Biochemist: The target is methylated-DNA--protein-cysteine methyltransferase from Bacilli.

Target sequence: MDILYVDTLTYAQGNMYIIASDEGLVYIGTPNAPFEEVEVWAKKPFKGYRFEENKEKLQQYVKQLTAYFNKELTEFDVPIHVKGTPFQLAVWEALKELSYGTTTTYSDIAHRIGNPKAVRAVGSAIGANPILAIIPCHRVIGKDGKLTGFRSGLAMKEFLLELERA

Starting minibinder sequence: MSEFEGIVAEVERILARFGGEVERLPDAEEFQAFLELVRAGQLDFDDINFIARMLRADLEEARRRQ

Predicted complex (target, then binder):
């Protein structure tokens, strides 16, 4: 039985649920989405779990995310413990290597993970990113901007890119 | 798992139907890479469904242009 600790982060554009286990951060909810989104998400990676509101357990994550949204932090150093397929995990690890304020392409990510032909699968994995900002999927852009599956929407992607622009 | 086999069979049937026209599909190599990932267990069901929908949409667009 896993315990999923819950808190909310408030920032200029709204609210997000922040979910962690004892092993680290596991999920950041879509901005302004209802808690039902979290419940639907949790069913896939967890077989047995319960939610517990716990500001103390989430404090380190909320603190760094708040600092990031206030342009006071450029690198996160909180533990994360995401679940995913081997392909998803490889993509998300490659994303974590992207530097604050830079961008790259989906093809570049496909090359970095040793599967240069799997560009749409990379796009799917990027859209399935469970941890907004900390796994920096917003730093990956398409030639025409038409990649489906960006969970937090194009408005959030543009917001994060503008936030990181000096 | 039979849902994975059904999706794989659907994609393979579509690719076979476009046989000699595969060079006219800009994503042919990507579709092969997708099938390899599916068979290797590297993608979950949601990823497979999402990519299969994009494949089907691309093939239907290609048919309309011909």
């Amino acid at each position: 039985m896993d315990i999923l600790y819950v808190d909310t982060l408030t920032y200029a554009q709204g609210n997000m649920y922040i979910i962690a286990s004892d092993e680290g951060l596991v999920y950041i909810g879509t901005p302004n989405a209802p808690f039902e989104e979290v419940e639907v998400w949790a069913k896939k990676p967890f077989k047995g779990y319960r939610f517990e509101e716990n500001k103390e357990k989430l404090q380190q994550y909320v603190k760094q995310l708040t600092a990031y949204f206030n342009k006071e932090l450029t690198e996160f150093d909180v533990p994360i413990h995401v679940k995913g397929t081997p392909f998803q995990l490889a993509v998300w690890e490659a994303l974590k290597e992207l530097s604050y304020g830079t961008t790259t392409t989906y093809s570049d990510i496909a090359h970095r993970i040793g599967n240069p032909k799997a560009v749409r699968a990379v796009g799917s994995a990027i859209g399935a990113n469970p941890i907004l900002a900390i796994i920096p999927c917003h730093r990956v852009i398409g030639k025409d901007g038409k990649l489906t599956g960006f969970r937090s929407g194009l408005a959030m992607k543009e917001f994060l890119l503008e936030l990181e622009r000096a | 798992m039979s849902e994975f086999e059904g999706i794989v069979a659907e994609v393979e049937r579509i690719l076979a139907r476009f046989g000699g026209e595969v060079e006219r599909l800009p994503d042919a190599e990507e579709f092969q890479a997708f099938l390899e990932l599916v068979r290797a267990g590297q993608l979950d069901f949601d990823d497979i469904n999402f990519i299969a929908r994009m494949l089907r949409a691309d093939l239907e667009e290609a048919r309309r242009r011909q």

All structures and outcomes here are computed predictions, with no experimental confirmation.

Does the binder's A33L substitution improve binding to the target?

Structural biologist: No, it is a predicted regression. Ala33, in binder helix 3, rests against the target's loop residues Lys117 and Ala118. With leucine, the binder has no reliable placement, which suggests too little room for a larger side chain. The starting design remains the template.

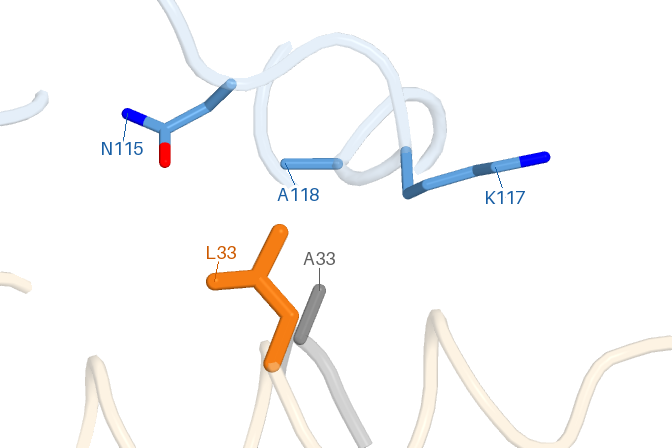
A33L beside target Asn115, Lys117 and Ala118, with the old side chain gray, the new one orange and target residues blue. Throughout, dashed lines are the polar contacts of just the one model drawn; the text follows the consensus of the predictions, so the two can differ.

Biochemist: Is it true that E30Q/F31N/Q42Y/D44Q would leave binding unaffected?

Structural biologist: No, predicted binding drops. In the template, Glu30 hydrogen-bonds to the backbone of target Arg120, Gln42 meets target Thr85, Pro86 and Phe87, and Asp44 forms a salt bridge with target Lys44. Binder Phe31 has no steady contact. The mutant's position is uncertain; removing negative charges may hurt, but no substitution can be singled out.

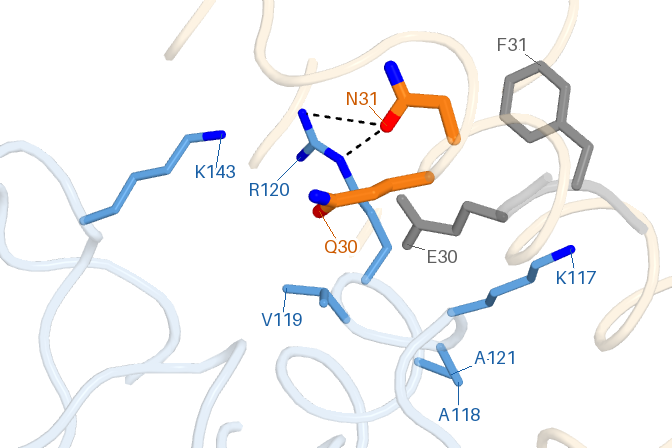
E30Q and F31N near target Lys117, Val119 and Arg120.

Biochemist: Is Q42R deleterious to binding?

Structural biologist: Yes, it is predicted to be. Gln42, in a binder loop, lies against target Pro86 and hydrogen-bonds to Thr85 and the backbone of Phe87. No dependable complex emerges with arginine, whose longer, charged side chain may not reproduce that fit.

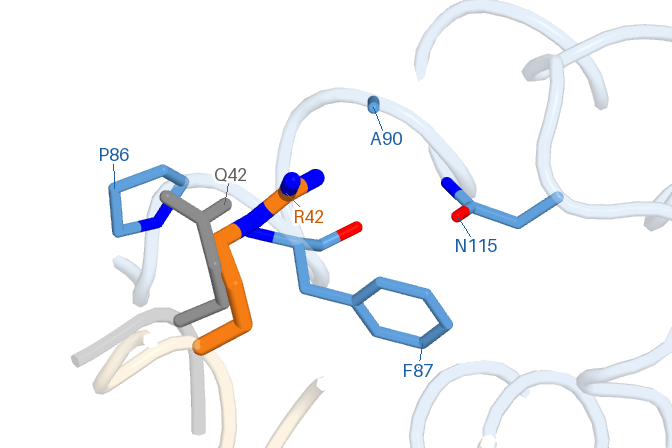
Q42R near target Pro86, Phe87 and Ala90.

Biochemist: Sort E30W/Q42G/D46Q/M54W into one of three bins: stronger binder, weaker binder, or no change.

Structural biologist: Weaker binder, by prediction. The template's Glu30 and Met54 lie against target Arg120, and its Asp46 pairs with target Lys44. Tryptophans could crowd the arginine, glutamine cannot keep the salt bridge, and glycine may loosen the Gln42 loop. The mutant's binding mode is unresolved, so these remain possibilities.

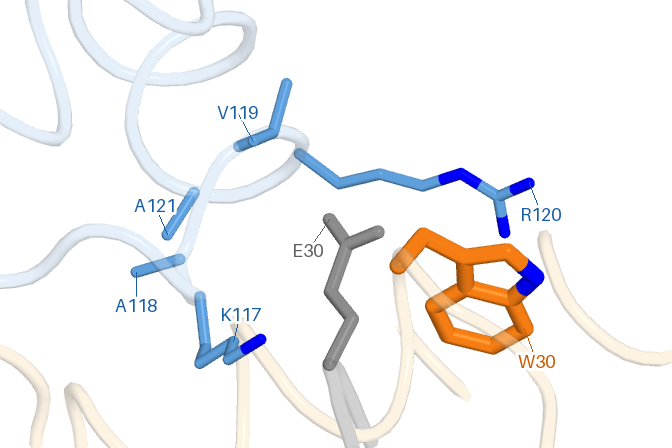
E30W laid onto the template's pose, near target Lys117, Val119 and Arg120.

Biochemist: Does G41T represent an improvement?

Structural biologist: No, a modelled regression. The binder's Gly41 only grazes target Pro86, yet the mutant cannot be placed with confidence. The contacts explain little; perhaps the loop needs a backbone conformation that glycine adopts more easily than branched threonine.

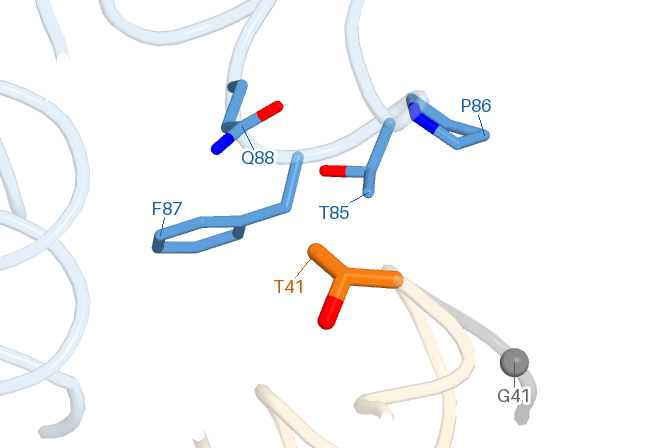
G41T laid onto the template's pose, near target Thr85, Pro86 and Phe87.

Biochemist: Would F31W leave binding unaffected?

Structural biologist: Yes, predicted binding is essentially unaffected. Phe31, in binder helix 3, makes no lasting contact, while tryptophan reaches target Arg120. Aromatic rings often pair well with arginine, but this contact brings no net gain, and the template keeps phenylalanine.

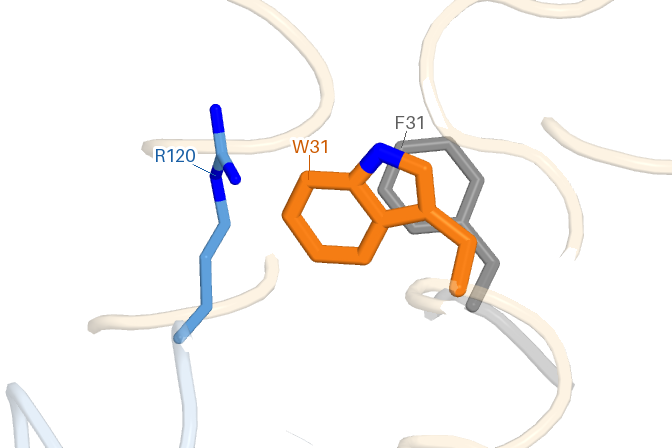
F31W with target Arg120.

Biochemist: Is F31Y deleterious?

Structural biologist: No, it is predicted to be advantageous. Tyrosine just brushes target Arg120, which phenylalanine does not steadily reach. Elsewhere, binder Asp44 gains a hydrogen bond to target Gln88, while binder Glu30 loses its bond to the backbone of target Arg120. That exchange does not clearly explain the gain. Tyr31 enters the template.

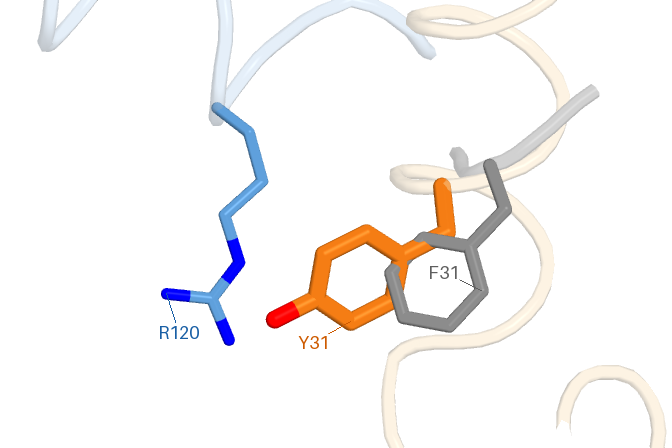
F31Y with target Arg120.

Biochemist: Where does E36A/D47L/I51V/M54E fall: stronger, weaker, or no change?

Structural biologist: Far weaker, as computed, with no trustworthy placement. The template's Glu36 has no steady contact, but the others face the target from helix 4. Asp47 hydrogen-bonds to target Gln88 and Ser124, Ile51 sits against target Arg120, Ala121 and Ser124, and Met54 also meets that arginine. Leucine cannot make aspartate's side-chain bonds and valine fills less space, though the individual costs are unknown.

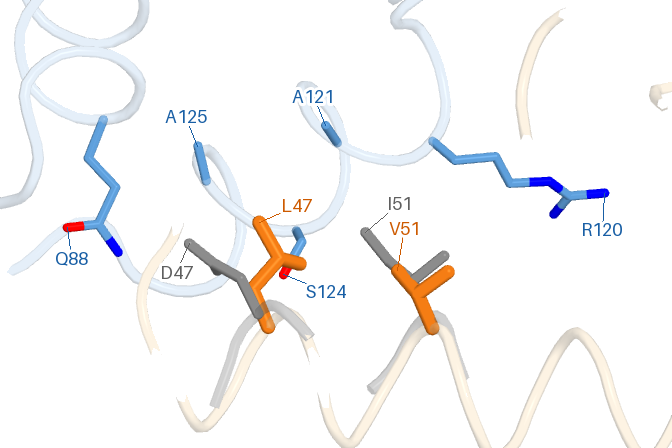
D47L and I51V laid onto the template's pose, near target Gln88, Arg120, Ala121 and Ser124.

Biochemist: Does Y31E improve binding?

Structural biologist: No, it is a large predicted regression. The template's Tyr31 touches target Arg120 only lightly, yet glutamate leaves the complex poorly defined. An opposite charge is apparently no replacement for the ring, which may also support the binder's own packing.

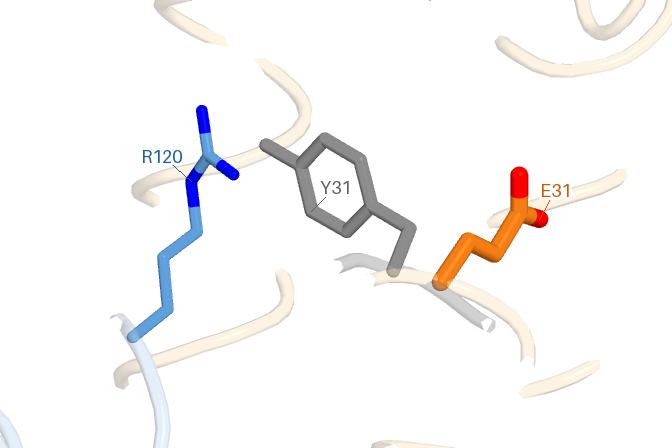
Y31E with target Arg120.

Biochemist: Is it true that D47N would leave binding unaffected?

Structural biologist: No, binding is expected to drop. Binder Asp47 hydrogen-bonds to target Gln88 and Ser124, whereas asparagine keeps only the serine bond. The binder also loses Asp44's salt bridge to target Lys44 and Ile51's packing against target Ser124. Since the side chains are similar in size, the carboxylate itself seems to matter.

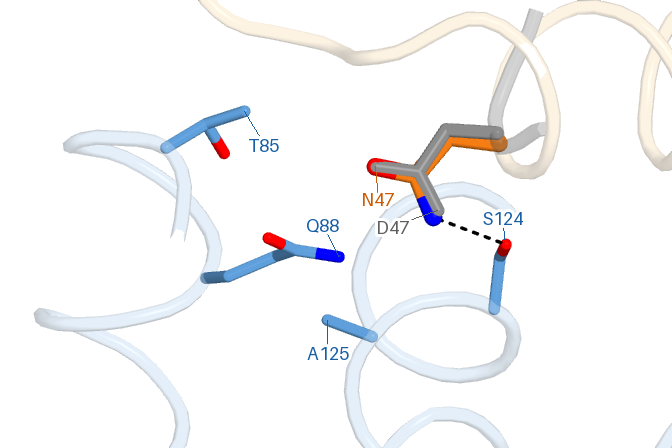
D47N near target Thr85, Gln88 and Ser124.

Biochemist: Is E30D deleterious to binding?

Structural biologist: No, the prediction makes it highly advantageous. The template's Glu30 lies against target Val119 and Arg120 and forms a salt bridge with the arginine. Aspartate keeps all of that and recovers the hydrogen bond to the arginine's backbone. The shorter side chain probably places its carboxylate where it can serve both roles. Asp30 joins Tyr31 in the template.

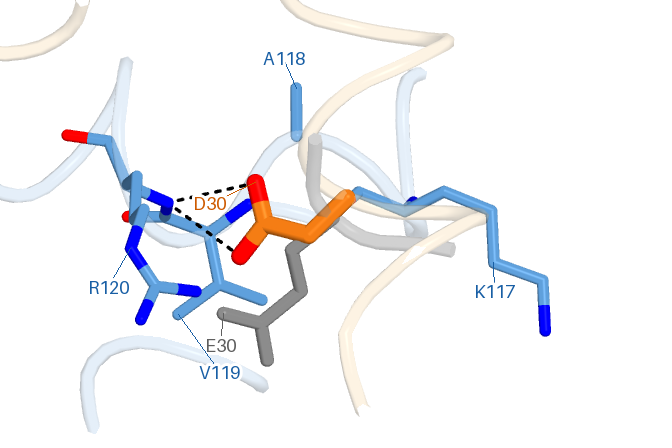
E30D near target Val119 and Arg120.

Biochemist: Sort D30W/Y31H/D46E/M54N: stronger binder, weaker binder, or no change.

Structural biologist: A far weaker binder in the prediction, with no settled binding mode. In this template, Asp30, Tyr31 and Met54 all contact target Arg120, the tyrosine now with a hydrogen bond, while Asp46 pairs with target Lys44. Disrupting the arginine's surroundings is a plausible cause, but the substitutions cannot be separated.

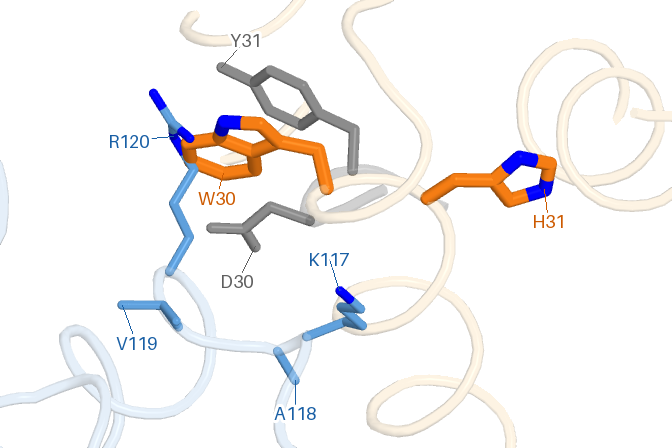
D30W and Y31H laid onto the template's pose, near target Val119 and Arg120.

Biochemist: Does D30L represent an improvement?

Structural biologist: No, a large computed regression, and the binder's position becomes uncertain. Leucine branches like the binder's Asp30, but its side chain can form neither the salt bridge nor the backbone hydrogen bond with target Arg120. Shape alone seems insufficient here.

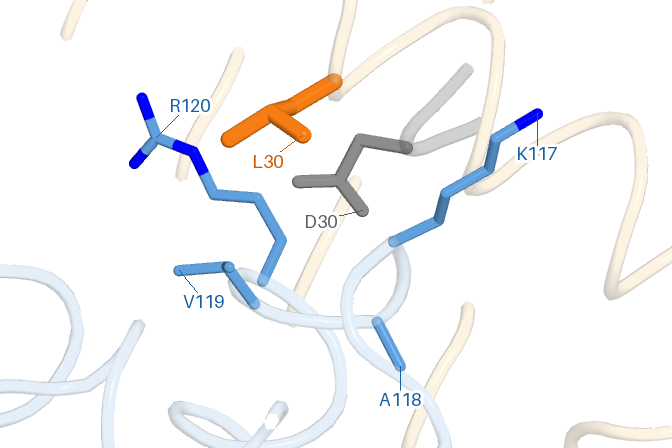
D30L near target Val119 and Arg120.

Biochemist: Would F50E leave binding unaffected?

Structural biologist: No, modelled binding drops. Phe50, in binder helix 4, skims target Ser124, and glutamate makes a hydrogen bond to it. However, binder Gln42 loses its bond to the backbone of target Phe87, and binder Asp44 its bond to target Gln88. Those losses may outweigh the gain, and the template is unchanged.

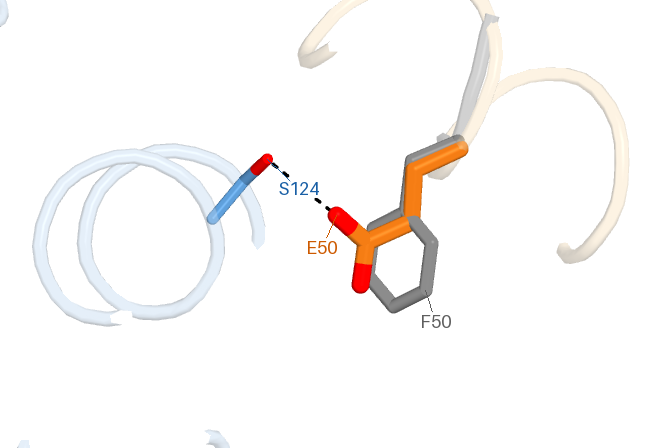
F50E with target Ser124.

Biochemist: Is F4Y/G6R/I7A/F50E deleterious?

Structural biologist: No, it is predicted to be advantageous. Binder Glu50 again hydrogen-bonds to target Ser124, and the same bonds to target Phe87 and Gln88 disappear. Binder Phe45 now leans on target Lys44, while binder Asp27 stops packing against target Arg120.

Positions 4, 6 and 7, in binder helix 1, have no steady target contact before or after. Since F50E alone is unfavorable, they appear to help as a group, perhaps by adjusting the fold, though the contacts do not show how. All four substitutions enter the template.

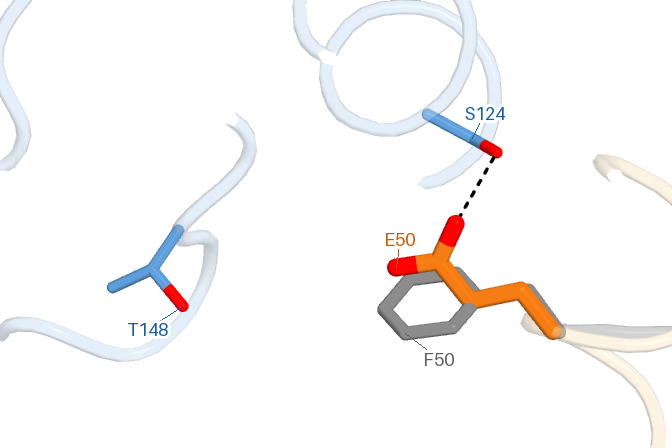
F50E near target Ser124 and Thr148.

Biochemist: Which bin takes Y31Q: stronger, weaker, or no change?

Structural biologist: Far weaker, as predicted. The template's Tyr31 both rests against target Arg120 and hydrogen-bonds to it, while glutamine holds no steady contact. Binder Asp30 gains a bond to the backbone of target Val119, apparently too little to compensate. As with glutamate, a flexible polar chain seems a poor substitute for the ring, so Tyr31 stays.

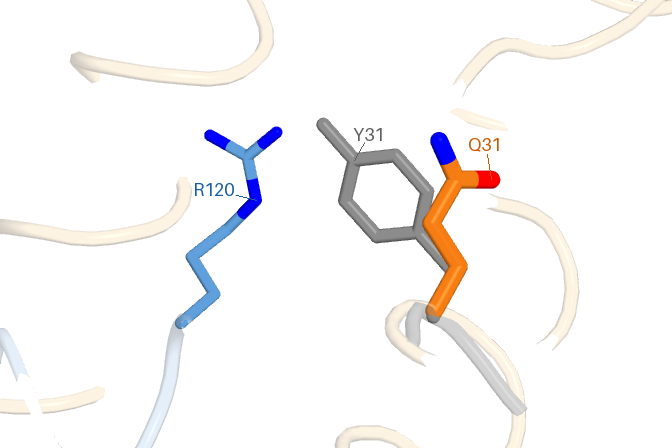
Y31Q with target Arg120.

Biochemist: Which design ranks best overall?

Structural biologist: The one carrying F4Y/G6R/I7A/E30D/F31Y/F50E. It is predicted to bind far better than the start, with a confidently modelled interface.

Its sequence: MSEYERAVAEVERILARFGGEVERLPDAEDYQAFLELVRAGQLDFDDINEIARMLRADLEEARRRQ

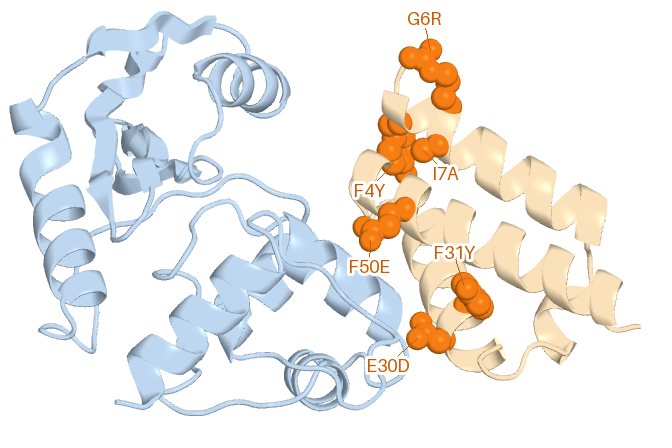
The whole final complex, with the target pale blue, the binder pale orange and side chains that differ from the start as orange spheres.

Biochemist: What does this target want from a binder?

Structural biologist: The predictions favor an acidic face organized around target Arg120. On the binder, that means a short carboxylate at 30, further salt bridges from Asp27 and Asp58, hydrophobic packing from Ile51, and an aromatic ring at 31, preferably tyrosine. They also favor aspartate at 47, bonding to target Gln88 and Ser124.

Around that center, binder Glu29 pairs with target Lys117, binder Asp44 and Asp46 with target Lys44, and binder Leu37 and Leu43 cover target Phe87, although no mutant tests these individually.

The predictions disfavor leucine at binder position 30 or 33, glutamate or glutamine at 31, threonine at 41, arginine at 42 and asparagine at 47. Glutamate at 50 is favored only alongside the helix 1 substitutions, so a new hydrogen bond is best judged by what happens across the whole interface.